The starting design is a 79-residue minibinder that lays two helices, and the loop between them, against a helical stretch of a bacterial dATP/dGTP diphosphohydrolase MazZ domain-containing protein. Every structure and outcome here is computed, and no affinity has been measured.

Target sequence: MIDAAHLAHQREFSLKTFGPGARTAGVIDHIEKELIEIADDPADITEWADLVILAFDGALRAGHEPQGIIDAIKAKQARNETRTWPDWRTQDPNKAIEHVRDADSVEGVAS

Starting design: SIRAIAAAVRFHRDSVRSHQQRLREFQARGGTDAAIDLIRWLIEMHKTELVNSRARLTRALRRAGATDQQVADVLEALS

The two are predicted to dock like this:
Amino acid sequence: MIDAAHLAHQREFSLKTFGPGARTAGVIDHIEKELIEIADDPADITEWADLVILAFDGALRAGHEPQGIIDAIKAKQARNETRTWPDWRTQDPNKAIEHVRDADSVEGVAS
Amino acid sequence: SIRAIAAAVRFHRDSVRSHQQRLREFQARGGTDAAIDLIRWLIEMHKTELVNSRARLTRALRRAGATDQQVADVLEALS
């Protein structure tokens, strides 16, 4: 299970192995390199897993507690499920699809 | 701060060099078009941010009283 205990263990490993500090620039640098590997072989699950691990490391190093990270992910998913999304068939498949904003939706009274 | 802006300049400069090397490696091994396109996009993004961060550094140095020669020396050191 990827839970708070898992993330706490990852934090301990990361601090011991790669040193202290937020290391935000270094984490972003590594994420950029990982995006290239994903683009080169999107069928390789280990490349996607590396991206997830890097995102967790960045959040942990920024001072977010393990349970707080899990809760934020769940809350973000739940919020996205309540938003209005355009019909994907009308969208460029190579670009991010964004939810409908307040000015363009009768349902969107929040930003 | 001047130190934070200088760190940003170095980060973008080093990122351009790192991705240029990565482009050569992927081209040599026959990387996919998607990977090569992404590397090229990253190179251009960091080049743009390098120009922007060098301009920010120049302005910050001049506000702190640096002479034109001192600004030139700092930017040369970060080339």

The binder's Arg22, Phe26, Leu38, Ile39 and Leu42 gather around target Ile36. On one side, binder His19 and His46 hydrogen-bond to target Glu32, and binder Phe11 rests on target Ala25. On the other, binder Thr32 and Ala35 meet target Ala39 and Asp40. Each step mutates the best binder so far, called the working design.

## Step 1: Positions 26 and 39

Phe26Tyr with Ile39Asn is predicted to be very harmful. Both original residues, one on each helix, lie against target Ile36, and the variant has no reliable pose. Putting a polar amide against that hydrophobic side chain is a plausible cause, though the two mutations are not separated.

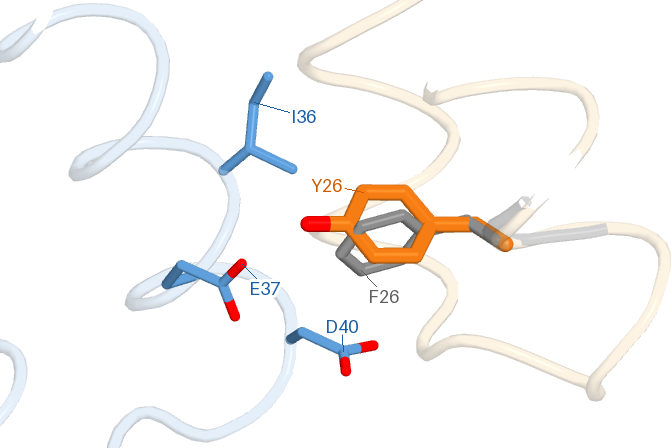
Phe26Tyr overlaid on the earlier pose near target Ile36, Glu37 and Asp40, with the old side chain gray, the new one orange and target residues blue. The close-ups each come from a single predicted structure, whose polar contacts are dashed; the text goes by what most predictions agree on, which may be fewer bonds.

## Step 2: Positions 11 and 45

Phe11Val and Met45Leu together are predicted to be harmless. The smaller valine on helix 1 only grazes target Ala25, and position 45 on helix 2 loses a faint touch on target Glu32. Neither contact seems to matter much, and the working design is unchanged.

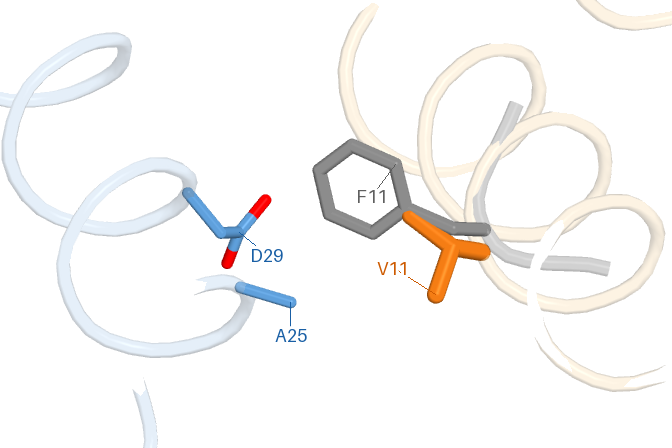
Phe11Val beside target Ala25 and Asp29.

## Step 3: Positions 22 and 42

For Arg22Asn with Leu42Gly, the predicted effect is strongly negative. Arg22 had lain along target Lys33 and Ile36 and paired with Glu37, while Leu42 covered target Glu32 and Ile36. No dependable pose remains. Glycine removes a hydrophobic side chain and tends to destabilize helices, which may explain the loss.

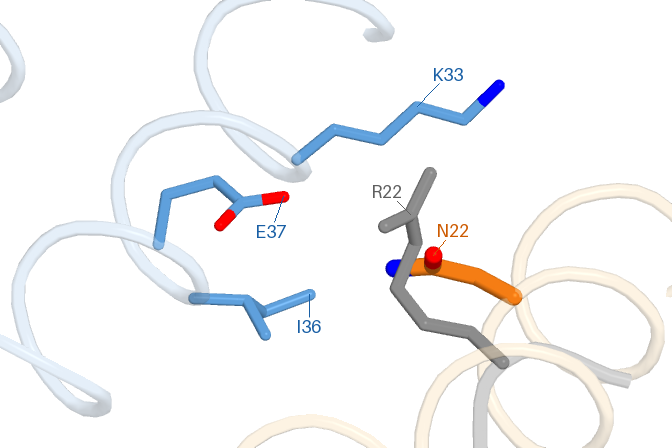
Arg22Asn with target Lys33, Ile36 and Glu37.

## Step 4: Positions 26 and 34

Phe26Tyr, now with Ala34Leu, is expected to help, and both enter the working design. Tyrosine keeps the ring against target Ile36 and Asp40. Leucine, early in helix 2, packs against target Ala39, which alanine hardly reached. That added packing may outweigh the loss of binder Arg22's salt bridge to target Glu37. Tyrosine's acceptance here also points to Ile39Asn as the trouble in step 1.

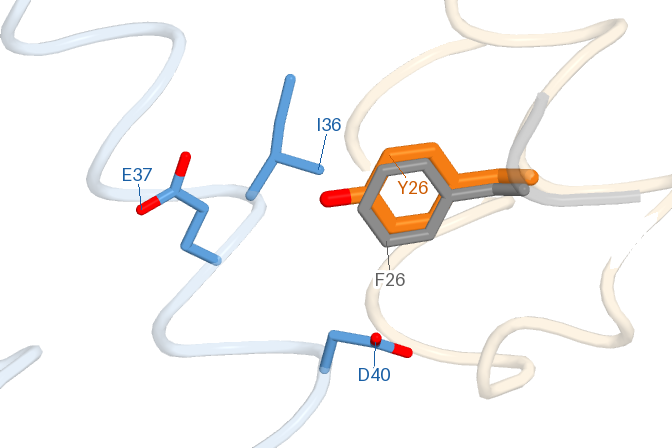
Phe26Tyr with target Ile36, Glu37 and Asp40.

## Step 5: Positions 18 and 19

Ser18Glu and His19Phe, neighbors on helix 1, are together expected to hurt. Glu18 gains a salt bridge to target Lys33 but sits near the like-charged Asp29. Phe19 trades a hydrogen bond to target Glu32 for packing on Lys33 and Ile36, while binder Arg22 comes off Ile36. The gains apparently fall short of the costs in this setting.

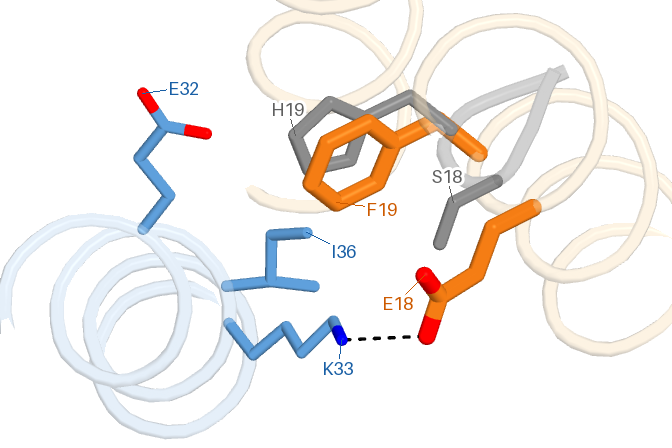
His19Phe and Ser18Glu with target Glu32, Lys33 and Ile36.

## Step 6: Positions 29 and 34

The predicted effect of Arg29Lys with Leu34Thr is negative. Lys29, on helix 1, makes a new salt bridge to target Asp40, and Thr34 still touches target Ala39. The contacts alone do not explain the decline, but threonine offers less hydrophobic surface than leucine and suits a helix less well.

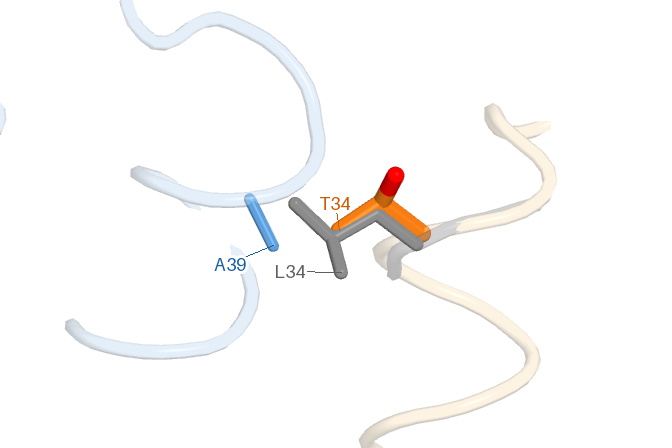
Leu34Thr beside target Ala39.

## Step 7: Positions 11 and 22

Phe11Leu plus Arg22Tyr is predicted to be harmful. Leucine still meets target Ala25, and tyrosine lies on target Lys33 and Ile36 as arginine did. With the same partners on both sides, the contacts offer no clear reason.

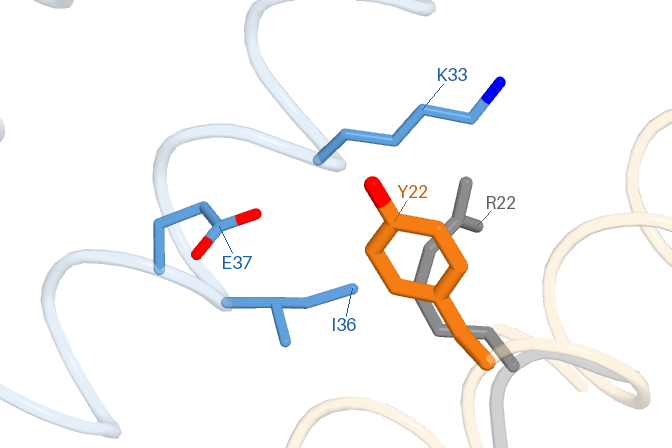
Arg22Tyr with target Lys33, Ile36 and Glu37.

## Step 8: Positions 11 and 22

Phe11Asn with Arg22Leu is predicted to be neutral and is not kept. Asn11 lets go of target Ala25, and Leu22 keeps target Lys33 but not Ile36. This suggests that neither the ring at 11 nor the charge at 22 is essential.

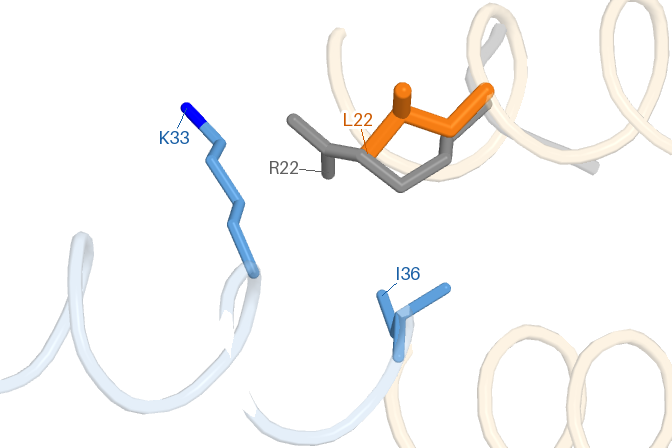
Arg22Leu with target Lys33 and Ile36.

## Step 9: Positions 22 and 32

Arg22Ala and Thr32Ser are expected to make little difference, so the working design stands. Ala22 has no lasting contact with the target. In the loop, Ser32 loses some contact with target Asp40 but keeps the backbone hydrogen bond to it and the bond to target Ala39's backbone. A small hydroxyl side chain seems sufficient there.

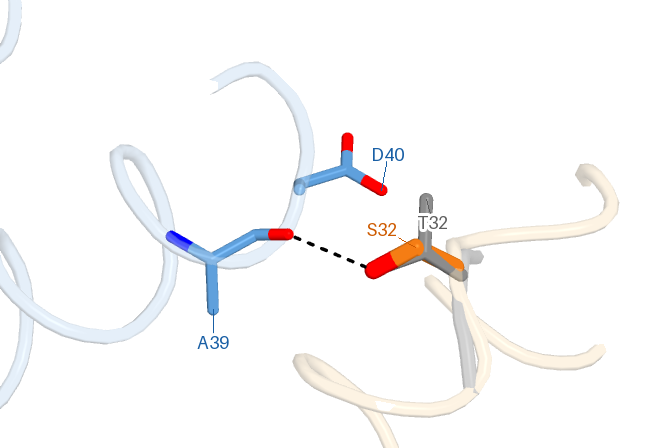
Thr32Ser with target Ala39 and Asp40.

## Step 10: Positions 34 and 38

Leu34Phe with Leu38Tyr is expected to hurt badly. These helix 2 leucines had covered target Ala39, Leu35 and Ile36, and the variant cannot be placed with confidence. Two rigid rings may be too bulky for this face.

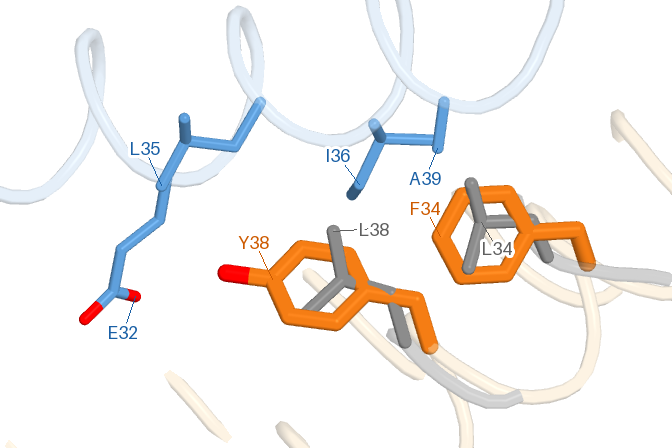
Leu38Tyr and Leu34Phe with target Glu32, Leu35, Ile36 and Ala39.

## Step 11: Positions 26 and 38

Tyr26Phe and Leu38Phe have a strongly negative predicted effect. Both keep their partners, target Ile36 and Asp40 for Phe26 and target Leu35 and Ile36 for Phe38, so no lost contact explains it. Phe26 was already in the starting design, which casts suspicion on the ring at 38, as in step 10.

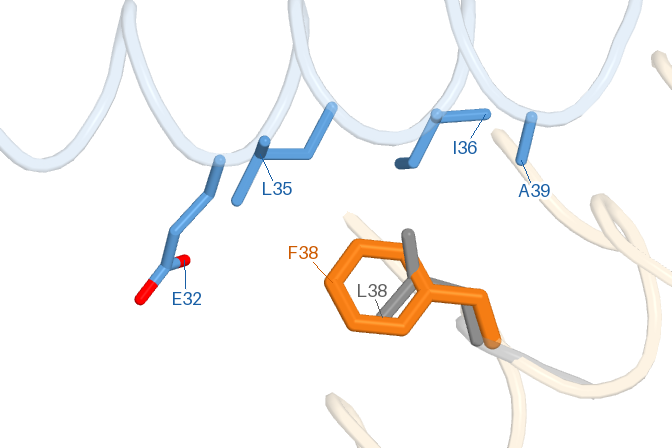
Leu38Phe with target Glu32, Leu35, Ile36 and Ala39.

## Step 12: Positions 26 and 34

Tyr26Ala with Leu34Met is predicted to be harmful. Methionine still reaches target Ala39, but alanine leaves target Ile36 and Asp40. Binder Arg22 shifts from target Ile36 to a salt bridge with Asp29, and binder Phe11 picks up target Ile28. These gains probably cannot replace the missing ring.

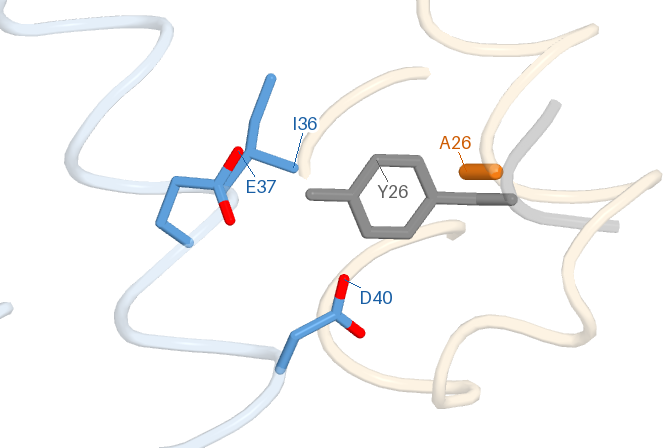
Tyr26Ala with target Ile36, Glu37 and Asp40.

## Step 13: Positions 19 and 22

His19Phe paired with Arg22Ile is predicted to be helpful, and the working design takes both. Phe19 again exchanges the hydrogen bond to target Glu32 for packing on Lys33 and Ile36, while Ile22 touches only Lys33. Unlike in step 5, the ring has a compact, uncharged neighbor one turn away, which may suit it better.

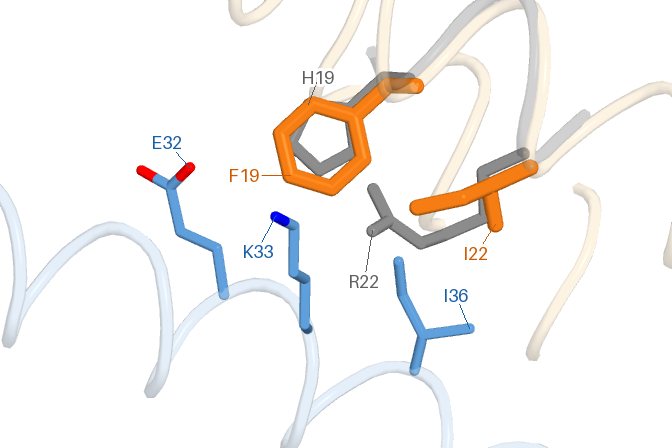
His19Phe and Arg22Ile with target Glu32, Lys33 and Ile36.

## Step 14: Positions 15 and 19

Ser15Asn and Phe19Leu are expected to hurt. On helix 1, Asn15 turns a marginal contact with target Asp29 into a hydrogen bond, but Leu19 loses target Lys33 and only brushes Ile36. The ring's broad packing appears to be worth more than the new bond.

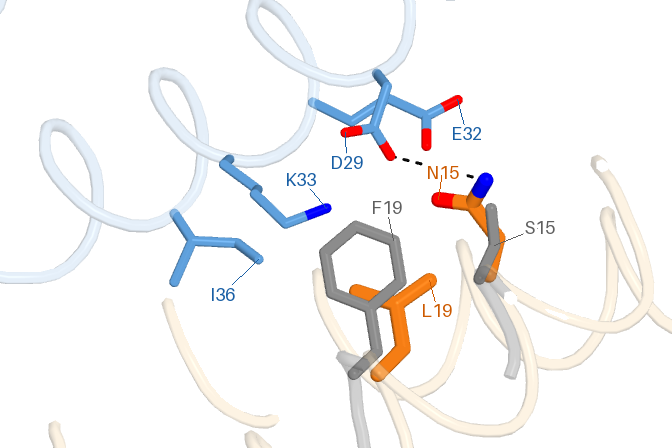
Phe19Leu and Ser15Asn with target Asp29, Glu32, Lys33 and Ile36.

## Step 15: Positions 11 and 18

With Phe11Arg and Ser18Glu, the predicted effect is positive, and both are carried forward. Arg11 keeps target Ala25 but loses the ring's contact with Asp29. Glu18 packs on target Lys33 and forms a salt bridge with it, as binder Ile22 withdraws. Glu18 again lies near target Asp29, a repulsion that the positive charge of Arg11 might soften.

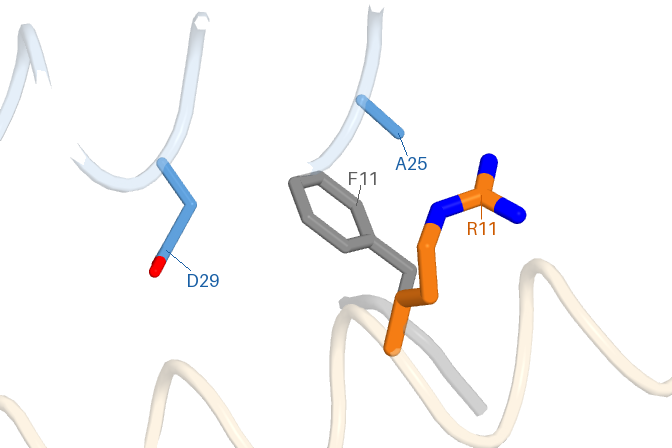
Phe11Arg beside target Ala25 and Asp29.

## Step 16: Positions 29 and 32

Arg29Glu with Thr32Asn is predicted to be harmful. Binder Arg29 by now forms a salt bridge with target Asp40, which the like-charged glutamate cannot make. Asn32 still touches Asp40 but loses the loop's hydrogen bonds to it and to target Ala39. Either loss could be responsible.

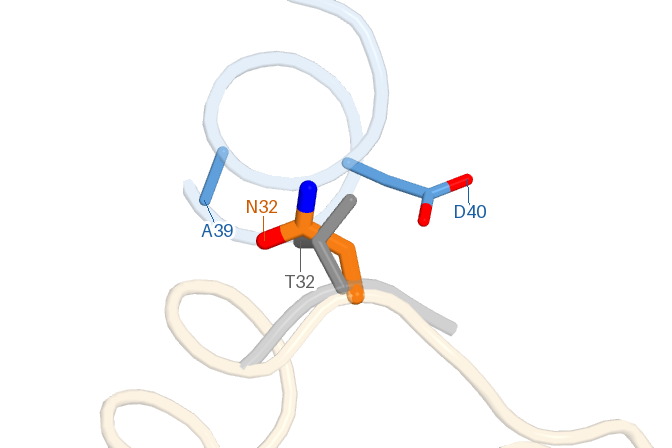
Thr32Asn with target Ala39 and Asp40.

## Step 17: Positions 35 and 46

Ala35Tyr and His46Asn, both on helix 2, are expected to hurt severely. No trustworthy pose emerges. Ala35 had sat against target Ala39 and Asp40, where tyrosine probably lacks room, and the shorter asparagine may miss His46's hydrogen bond to target Glu32.

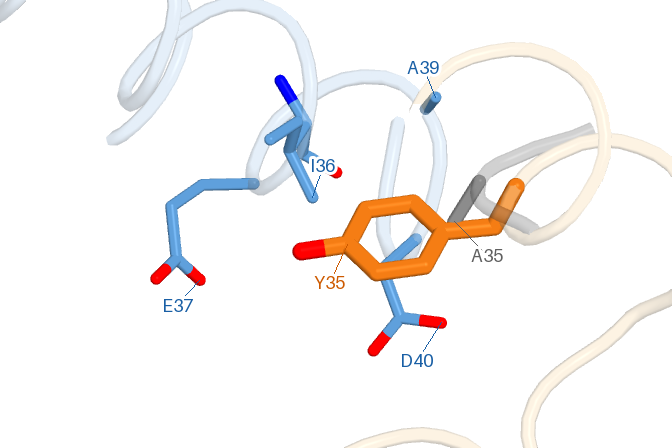
Ala35Tyr overlaid on the earlier pose near target Ile36, Glu37, Ala39 and Asp40.

## The resulting design

The best design overall comes from step 15 and carries Phe11Arg, Ser18Glu, His19Phe, Arg22Ile, Phe26Tyr and Ala34Leu. It is predicted to be far better than the start, with a confidently modelled interface in which binder Tyr26 also hydrogen-bonds to target Glu37.

Final design: SIRAIAAAVRRHRDSVREFQQILREYQARGGTDLAIDLIRWLIEMHKTELVNSRARLTRALRRAGATDQQVADVLEALS

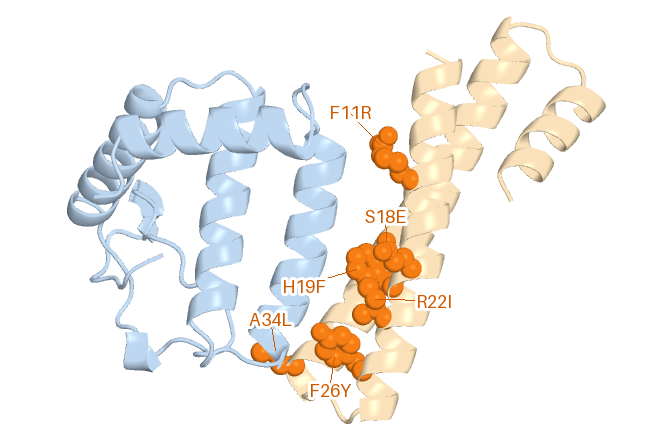
The whole final complex, with the target pale blue, the binder pale orange and side chains that differ from the start as orange spheres.

## What this target wants

The predictions favor hydrophobic cover around target Ile36: aromatic rings at binder positions 19 and 26, and aliphatic side chains at 38, 39 and 42. Against target Ala39, they favor leucine at 34 and the small alanine at 35.

Around that core, they favor a hydroxyl at binder position 32 for the target's Ala39 backbone, arginine at 29 for target Asp40, and histidine at 46 for target Glu32. Glu18 suits target Lys33 in the company of Arg11 and Ile22. Positions 11 and 22 accept several side chains, though not every combination.

The predictions argue against rings at binder positions 35 and 38, a polar residue at 39, glycine at 42, smaller side chains at 19 and 26, and an acid at 29. Because every mutation came with a partner, these preferences are inferences, and a mutation that disappoints in one setting can be part of a predicted gain in another.